Side-chain replacements in a nanobody against a family 2 glycosyltransferase

The target is a glycosyltransferase family 2 protein from Enterobacteriaceae.

Target sequence: MNNFEHPLFTVVIPNYKRVEELKRALQSIIDQKNFEELVDKIIIVDDKSENVKLIDDTISLLNNNKILHIKNNFKSNAAYTRNQGAKCAKTEWVCFLDSDDSFAADKLINKK

Starting nanobody binder, numbered sequentially: EVQLVESGGGLVQAGGSLRLSCVASGITIDDHLLAWYRQPPGNERDWVATIFYQLTKSADSVKGRFTVSRDNAKNTLYLQMNSLEPEDTATYYCNDSNAKIWGQGTLVTVSS

Predicted starting complex, target first:
């Protein structure tokens, strides 16, 4: 209970057009042991995908209140897209995950 | 068989320092979500600090004065407490969220 009030990090996922890969990436974070205590938000940043409506619908089906989907105002690059997500994070620590990858805490966190 | 044992508590003058240890036995804590809590006399148990791999977060009341750390080779969690104040007087507990266990606590008394 008390650990839920003090999450350690935010996950930022830049995404362009991916649906099923994004769904698998999101599920890998949700399936992390201690997900509710560790993760403040999962911020998906859409880089002007044509299929953004389908992406929105797919995200909604996961029914997880920690997932935020924000959208770039123009088509850009991965670095810009990651920065847009990082600006929304409220935690000191931010973890970046590509939408075609799976979350592995020992790899993503221990790199630093 | 599986247990956490805190040590390092005692009586210390205000402005002093103590290092608390929490030794885990029967489990490996390397990838566990670990925390320190404290219970001041006559009060509820309060969160102090959390560590997951190298990521840490501390309560505002102790930030800059207390540092949580771990030594995986010794299967041990630490709390370095500096610039101690009388309001830091409490029984300090370590917690492993993965194993869902608590230590028995170690008493810290800070005199003015």
């Amino acid at each position: 209970m008390n650990n839920f009030e003090h999450p350690l990090f935010t996950v930022v996922i830049p995404n362009y057009k991916r649906v099923e890969e994004l769904k698998r990436a999101l599920q890998s974070i949700i399936d992390q042991k201690n997900f509710e205590e560790l993760v403040d938000k999962i911020i998906i940043v859409d880089d002007k995908s044509e299929n953004v409506k389908l992406i929105d619908d797919t995200i909604s089906l996961l029914n997880n209140n920690k997932i935020l989907h924000i959208k770039n105002n123009f088509k850009s690059n991965a670095a810009y897209t990651r920065n847009q997500g990082a600006k929304c994070a409220k935690t000191e620590w931010v973890c970046f995950l590509d939408s075609d990858d799976s979350f592995a805490a020992d790899k993503l966190i221990n790199k630093k | 068989e599986v247990q956490l044992v805190e040590s390092g508590g005692g009586l210390v003058q205000a402005g002093g320092s103590l290092r608390l240890s929490c030794v885990a036995s029967g489990i490996t804590i390397d990838d566990h979500l670990l925390a320190w809590y404290r219970q001041p006399p006559g009060n509820e148990r309060d969160w102090v600090a959390t560590i997951f791999y190298q990521l840490t977060k501390s309560a505002d009341s102790v930030k800059g004065r207390f540092t949580v750390s771990r030594d995986n080779a010794k299967n041990t969690l630490y709390l370095q407490m500096n610039s101690l104040e009388p309001e830091d007087t409490a029984t300090y507990y370590c917690n492993d969220s993965n194993a869902k266990i608590w230590g028995q606590g170690t008493l810290v008394t800070v005199s003015s």

All structures, and all judgments of whether a change helps or harms binding, are computed rather than measured.

The first step makes the binder replacements Thr50Arg/Leu55Thr/Thr56Ile in CDR2. Thr50 rests on target Leu8, Leu55 lies against target Phe9, Trp93 and Ile109, and the Thr56 backbone hydrogen-bonds to Trp93. Carrying these replacements, the binder probably binds far more weakly than the starting design, which remains the baseline. Arg50 adds a bond to the target's His6 backbone and Ile56 keeps the Trp93 bond, but Thr55 trades Phe9 for Leu8, and binder Phe52 and Gln54 let go of Ile109. Small, polar threonine may cover this hydrophobic patch poorly.

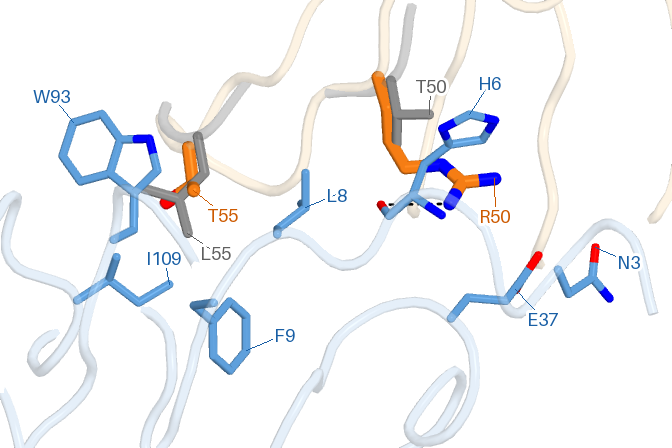
Leu55Thr and Thr50Arg near target His6, Leu8, Phe9, Trp93 and Ile109, with old side chains gray, new ones orange and target residues blue. Dashes in these pictures mark polar contacts in a single prediction; some don't hold up in repeat predictions, and the text doesn't count them.

Asp31Pro/Leu33Ile/Tyr53Phe spans CDR1 and CDR2. Asp31 has no steady contact, Leu33 meets target Asn34, Glu37 and Leu38, and Tyr53 lies on target Ala105 and Asp106. Taken on its own, this set appears to disfavor predicted binding strongly. No reliable complex emerges, so contacts cannot explain the loss, although proline and β-branched isoleucine could both constrain CDR1.

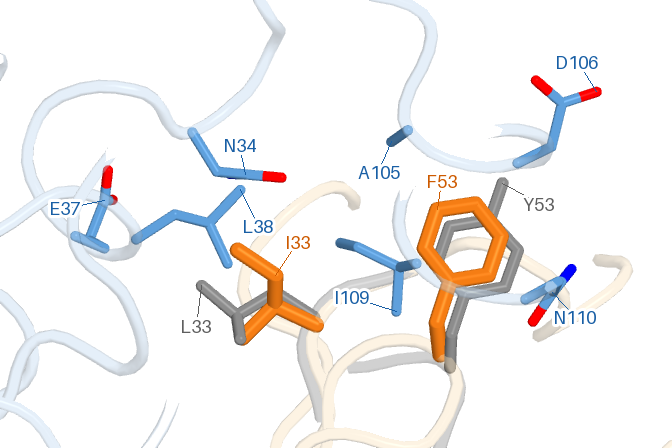
Leu33Ile and Tyr53Phe overlaid on the baseline pose, near target Asn34, Glu37, Leu38, Ala105 and Asp106.

The binder is next altered by Gln54Asp/Leu55His, at the residue that hydrogen-bonds to the target's Ile109 backbone and at its hydrophobic neighbor. Its predicted grip is thereby loosened. Asp54 finds no lasting partner. His55 retains target Phe9 and Trp93 and bonds to the Leu108 backbone, but leaves Ile109, while binder Tyr53 loses Ala105 and Lys57 loses His6. The new polar bond apparently does not repay these losses.

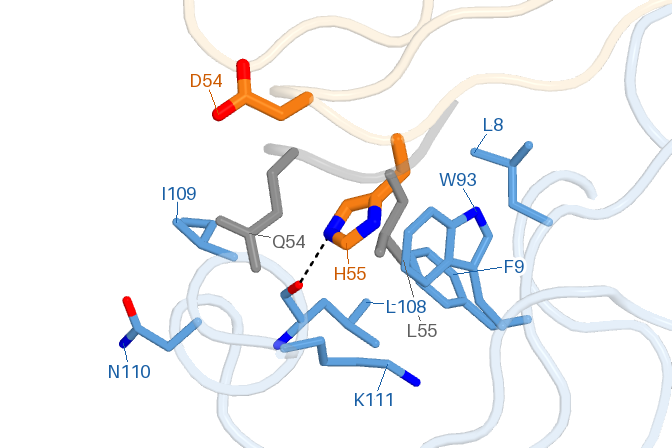
Leu55His and Gln54Asp near target Phe9, Trp93, Leu108 and Ile109.

Phe52Tyr/Tyr53Lys/Asn98Tyr changes both CDR2 aromatics and one CDR3 residue. Phe52 sits among target Leu8, Leu38, Ala105 and Ile109, Tyr53 covers Ala105 and Asp106, and Asn98 hydrogen-bonds to target Asn34. This variant is probably a weaker binder than the baseline. Tyr52 keeps only Leu8 and Leu38, Lys53 merely grazes Asp106 and Lys107, and Tyr98 exchanges the hydrogen bond for contact with target Lys33. Thinner packing around Ala105 and Ile109 may contribute.

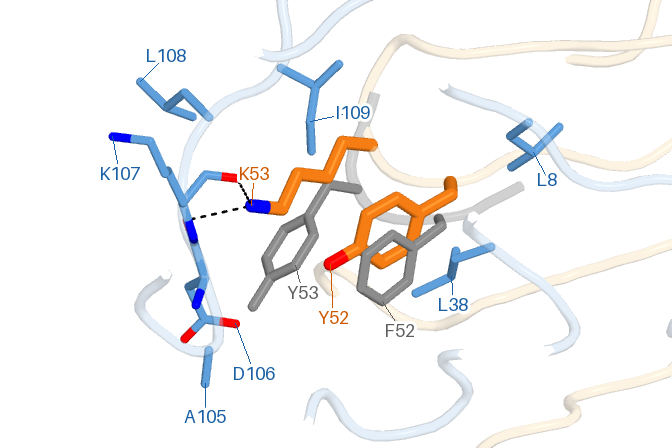
Phe52Tyr and Tyr53Lys near target Leu8, Leu38, Ala105, Asp106 and Ile109.

Leu33Phe/Phe52Leu/Asn98Leu swaps the two binder side chains that share target Leu38 and replaces the amide bonded to target Asn34. In the model, the combination appears to disfavor binding heavily. The binder has no dependable placement. Leucine cannot reproduce the Asn98 hydrogen bond, and phenylalanine may crowd position 33, but neither effect is isolated.

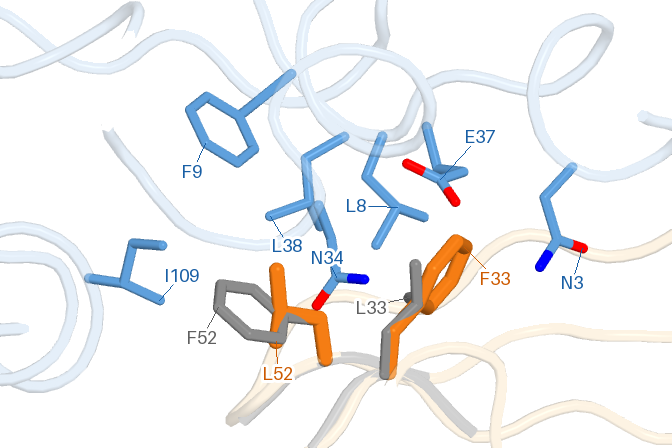
Leu33Phe and Phe52Leu overlaid on the baseline pose, near target Leu8, Asn34, Glu37, Leu38 and Ile109.

Leu55Trp/Thr56Met enlarges the two binder residues that meet target Trp93, one through its side chain and one through its backbone. The modelled grip slackens. Trp55 keeps leucine's partners and adds Ala105, Met56 preserves the backbone bond, and CDR3 picks up target Glu37 and Lys33. However, binder Phe52 and Gln54 lose Ile109, and Lys57 loses His6. The extra bulk may gain surface by displacing its neighbors.

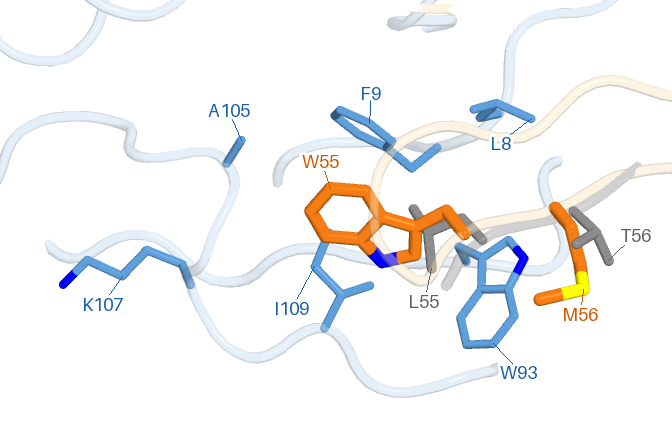
Leu55Trp and Thr56Met near target Phe9, Trp93, Ala105 and Ile109.

Thr50Glu/Leu55Gln/Thr56His alters the binder residues facing target Leu8, Phe9, Trp93 and Ile109. With these replacements, the binder is expected to be much weaker than the baseline. Its position on the target is unresolved. A carboxylate beside Leu8 and an amide against the aromatic rings would plausibly shed water without finding polar partners in return.

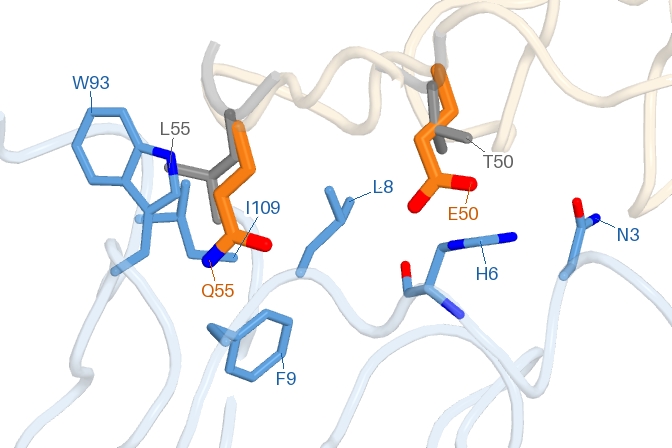
Leu55Gln and Thr50Glu overlaid on the baseline pose, near target Leu8, Phe9, Trp93 and Ile109.

Leu33Tyr/Phe52Gln/Asn95Arg replaces the binder pair on target Leu38, together with a CDR3 residue that only brushes target Asn3. Taken as a set, it appears highly unfavorable to predicted binding. No credible pose is found, leaving the cause open. Tyrosine may be too large for the space that Leu33 fills against the target's Glu37 and Leu38.

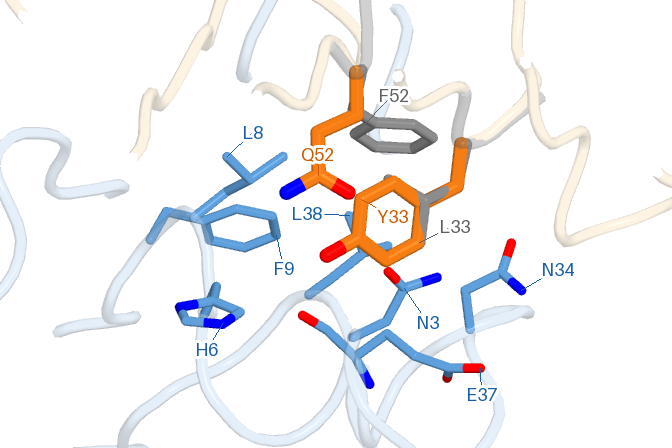
Leu33Tyr and Phe52Gln overlaid on the baseline pose, near target Leu8, Asn34, Glu37 and Leu38.

The binder then receives Thr50Leu/Ser97Asn, where Thr50 touches target Leu8 and Ser97 hydrogen-bonds to target Asn3. Its computed hold is greatly weakened. Leu50 adds target Phe4 and Asn97 bonds to Asn34 instead, while binder Leu33 loses Leu38 and both Phe52 and Gln54 lose Ile109. The larger side chains may nudge the binder off these hydrophobic residues.

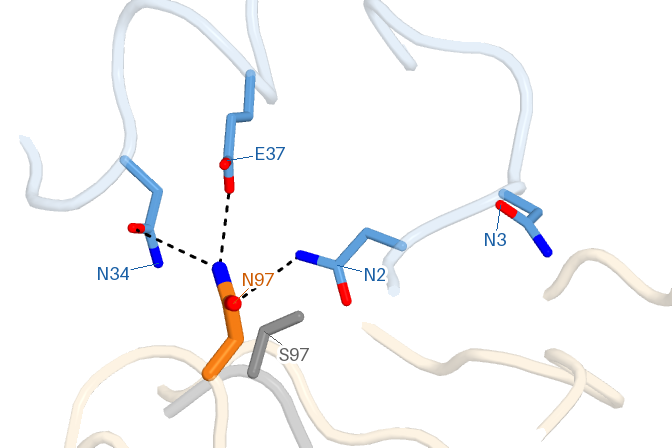
Ser97Asn near target Asn2, Asn3, Asn34 and Glu37.

Leu34Thr/Leu55Phe/Asn98Asp touches each CDR. Binder Leu34 has no steady contact, Leu55 covers target Phe9, Trp93 and Ile109, and Asn98 bonds to target Asn34. The resulting binder is probably weaker than the baseline. Thr34 stays clear of the target, and Asp98 keeps the hydrogen bond while adding a salt bridge to target Lys33. Phe55, however, trades Ile109 for Leu108, and binder Phe52 and Gln54 also leave Ile109. The charge pair seems insufficient to offset that withdrawal.

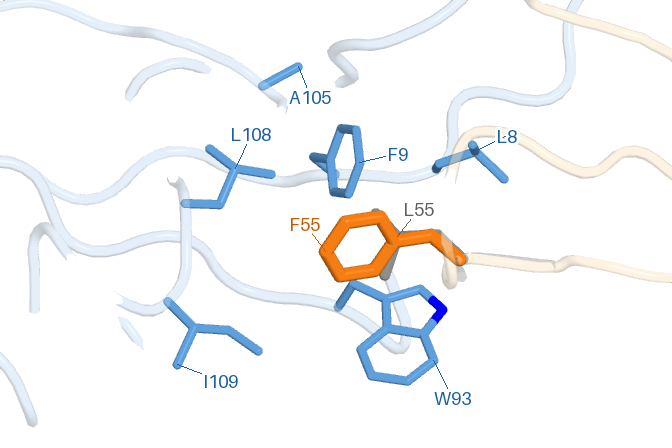
Leu55Phe near target Phe9, Trp93, Leu108 and Ile109.

Ala35Val/Thr50Trp enlarges two small binder residues, Ala35 at the fringe of target Asn3 and Thr50 against target Leu8. The pair appears to carry a large penalty in predicted binding. The model cannot place this variant with confidence. Crowding is a possible cause, consistent with the poor results whenever a step includes a larger residue at position 50.

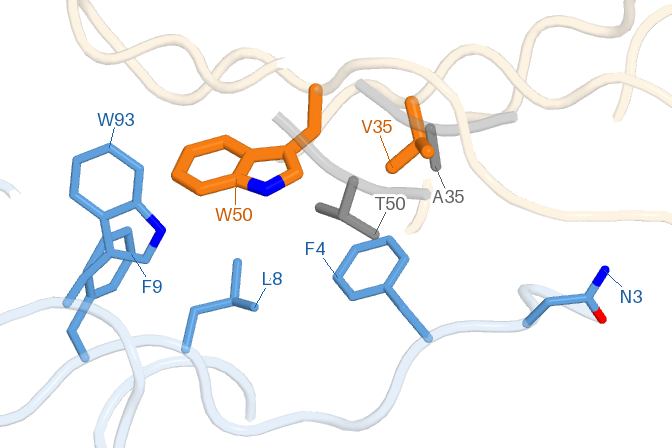
Thr50Trp and Ala35Val near target Asn3, Phe4 and Leu8.

Tyr53Leu/Ser97Gln replaces the binder ring on target Ala105 and Asp106 and the hydroxyl bonded to target Asn3. The predicted grip loosens sharply. Leu53 keeps only Ala105, while Gln97 bonds to both Asn3 and Glu37. The binder shifts: its Leu55 gains Leu108, but Phe52 loses Ala105 and Ile109, and Gln54 loses its backbone partner. The added CDR3 bond may come at the expense of CDR2 seating.

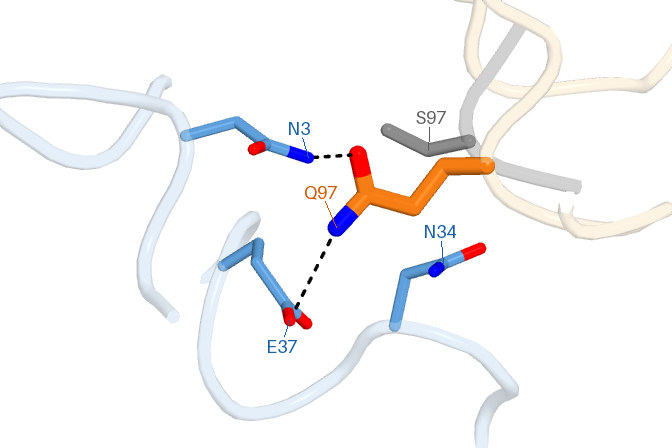
Ser97Gln near target Asn3, Asn34 and Glu37.

Leu33Pro/Phe52Trp/Tyr53Gly changes the binder residues spanning target Leu38, Ile109 and Ala105. So modified, the binder is probably far weaker than the baseline, and the model settles on no convincing arrangement. Proline restricts the backbone, tryptophan demands room, and glycine removes a side chain while adding flexibility. Any of these could be responsible.

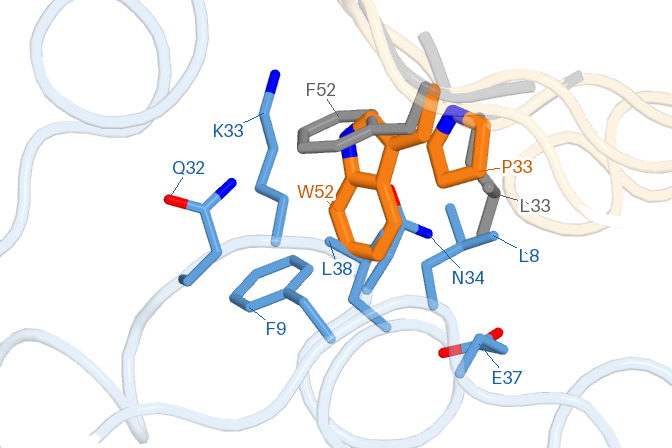
Phe52Trp and Leu33Pro overlaid on the baseline pose, near target Leu8, Asn34, Glu37 and Leu38.

Phe52Tyr/Tyr53Asn is confined to the CDR2 aromatics, which together cover target Leu8, Leu38, Ala105, Asp106 and Ile109. Taken on its own, the pair appears to disfavor binding in the model. Tyr52 retains only Leu38. Asn53 reaches Ile109, but binder Gln54 and Leu55 lose it. Both Tyr52 variants lose the ring's contact with Ala105 and Ile109, suggesting that a bulky, hydroxyl-tipped ring fits poorly here.

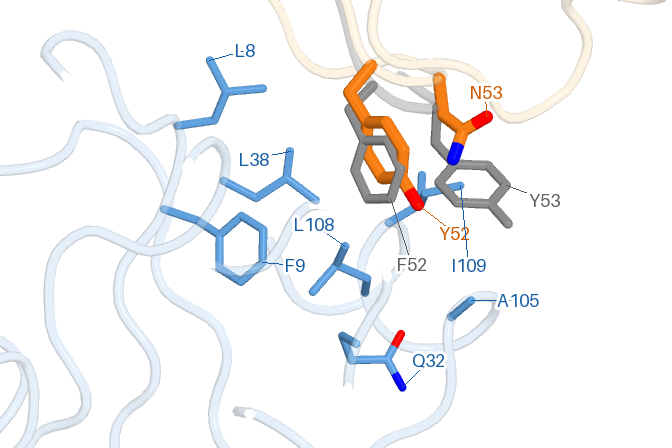
Phe52Tyr and Tyr53Asn near target Leu8, Leu38, Ala105 and Ile109.

The binder is altered by Leu33Arg/Phe52Met/Ser97Tyr, at the two residues on target Leu38 and the serine bonded to target Asn3. Its modelled grip is thereby much reduced, and no trustworthy pose remains. Arginine could in principle pair with target Glu37, but there is no sign that this compensates for removing a compact hydrophobic side chain.

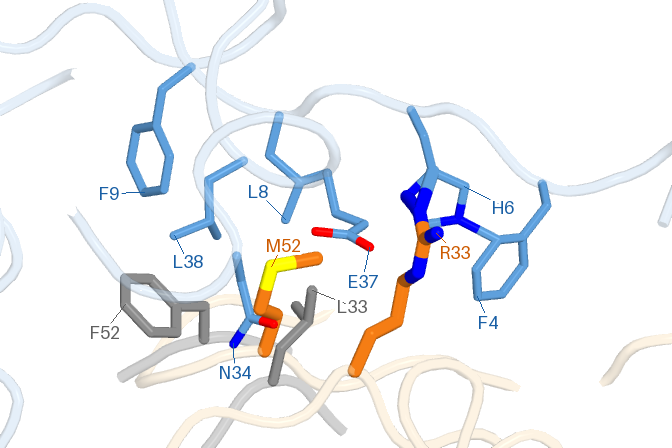
Phe52Met and Leu33Arg near target Leu8, Asn34, Glu37 and Leu38.

Tyr53Trp/Ser97Gly enlarges the binder ring over target Ala105 and Asp106 and removes the side chain bonded to target Asn3. This binder is expected to be considerably weaker than the baseline. Its docking is too uncertain to assign contacts, so a poorly fitting indole cannot be distinguished from the effects of glycine in CDR3.

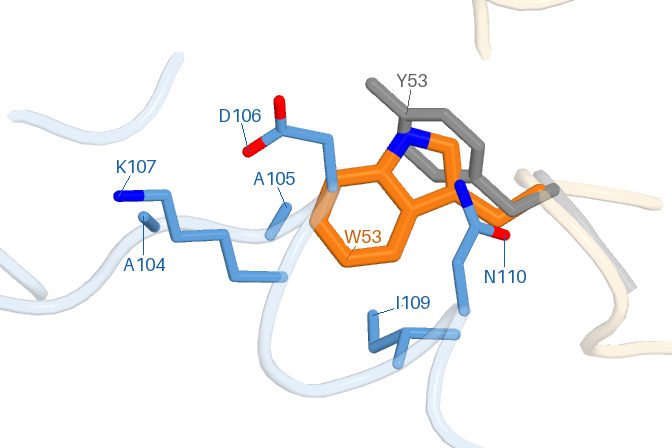
Tyr53Trp overlaid on the baseline pose, near target Ala105, Asp106 and Ile109.

Phe52Ser/Tyr53Val/Asn95Leu shrinks both binder aromatics that cover target Ala105 and its surroundings, and replaces the amide skimming target Asn3. Taken together, the replacements appear to favor predicted binding, and the variant becomes the baseline. Ser52 touches Ile109, while Val53 lies against Ile109 and Asn110 and forms a backbone-to-backbone hydrogen bond with Ile109. Leu95 has no steady contact.

The rest of the interface rearranges. Binder Asp31 gains a salt bridge and a backbone hydrogen bond with target Lys33, and Leu33 reaches Ile109. Binder Thr50 leaves Leu8, and Gln54 and Leu55 move from Ile109 to Lys111 and Lys112. Removing both rings may let the CDR2 backbone approach the end of the target helix, although no single replacement can be credited.

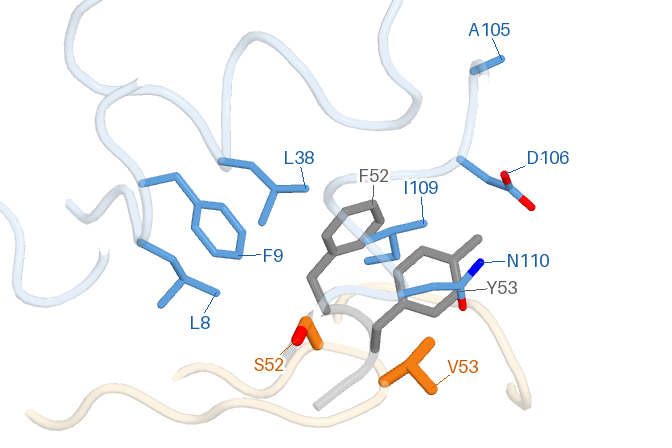
Phe52Ser and Tyr53Val near target Leu38, Ala105, Ile109 and Asn110.

Ser52Thr/Gln54Asn adds a methyl group to the binder residue touching target Ile109 and shortens the amide resting on target Lys111 and Lys112. The predicted grip tightens, and this variant is carried forward as the baseline. Thr52 stays on Ile109. Asn54 keeps Lys112 and hydrogen-bonds to the Asn110 backbone, while binder Leu55 releases Lys112. The shorter amide may be better placed to reach the backbone, and threonine may fit more snugly, but their contributions are not separated.

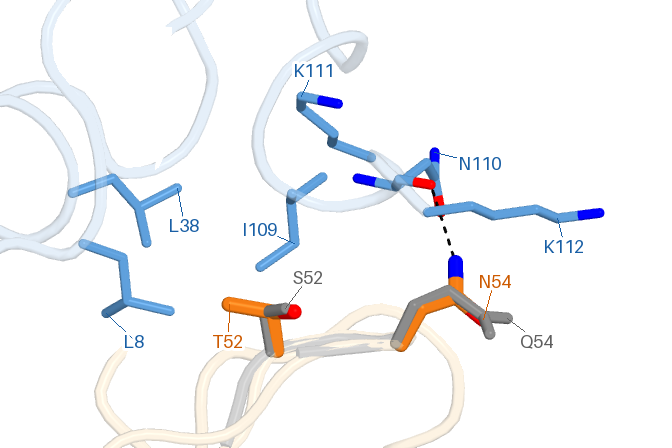
Gln54Asn and Ser52Thr near target Ile109, Asn110, Lys111 and Lys112.

Val53Tyr/Asn54Glu/Leu55Phe changes consecutive CDR2 residues. Val53 holds target Ile109 and Asn110, Asn54 bonds to the Asn110 backbone, and Leu55 lies on Phe9, Trp93 and Lys111. Carrying these replacements, the binder is probably far weaker than the baseline, which is retained. Tyr53 keeps the backbone bond but trades packing on Ile109 for Lys112, and Phe55 also gains Lys112. Glu54 loses the Asn110 bond and scarcely reaches either lysine. Opposite charge and added ring surface apparently do not substitute for the close fit of smaller residues.

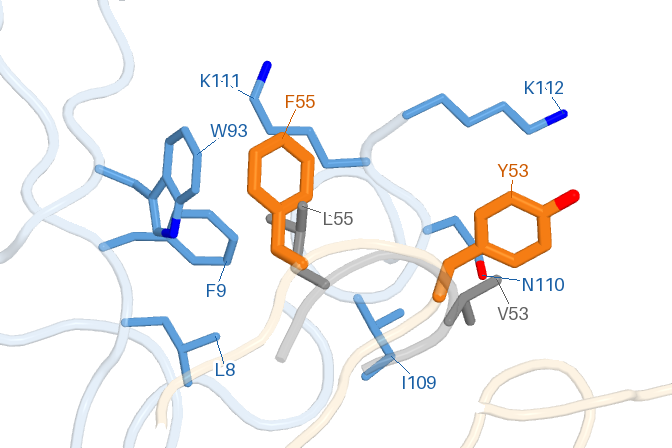
Leu55Phe and Val53Tyr near target Phe9, Trp93, Ile109, Asn110 and Lys112.

The best design overall carries Phe52Thr/Tyr53Val/Gln54Asn/Asn95Leu. It has a confidently modelled interface and is predicted to bind far better than the starting nanobody.

Final sequence: EVQLVESGGGLVQAGGSLRLSCVASGITIDDHLLAWYRQPPGNERDWVATITVNLTKSADSVKGRFTVSRDNAKNTLYLQMNSLEPEDTATYYCLDSNAKIWGQGTLVTVSS

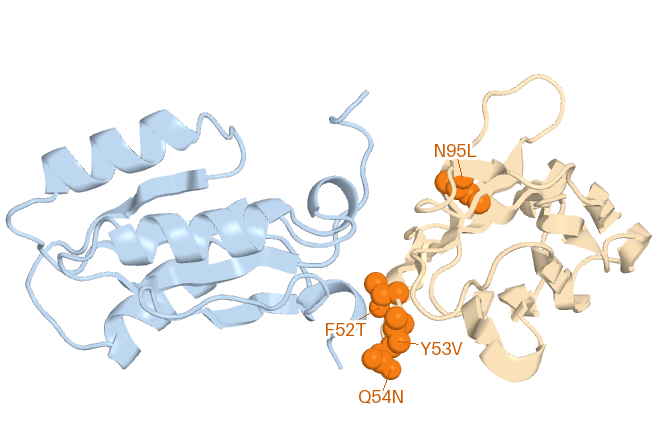
The final complex, with the target pale blue, the binder pale orange and the side chains that differ from the start as orange spheres.

The predictions favor a compact CDR2 fitted around target Ile109 and Asn110. This means a small residue such as threonine at binder position 52, valine at 53 with its backbone bonded to Ile109, and a short neutral amide at 54 bonded to the Asn110 backbone. Leucines supply hydrophobic contact on either side, at position 33 against target Leu38 and Ile109 and at 55 against target Phe9 and Trp93. Around them, binder Asp31 pairs with target Lys33, Asn98 bonds to target Asn34, Trp47 rests on target His6, and Lys57 lies along target Pro7 and Leu8.

The predictions disfavor combinations that enlarge position 50, replace Leu33, Leu55 or Ser97, or put an acid at 54, and the best design has no ring at 52 or 53. Because replacements always come in groups, these preferences are inferences. An added hydrogen bond, salt bridge or aromatic contact is not expected to help when it costs the binder its close fit against Ile109.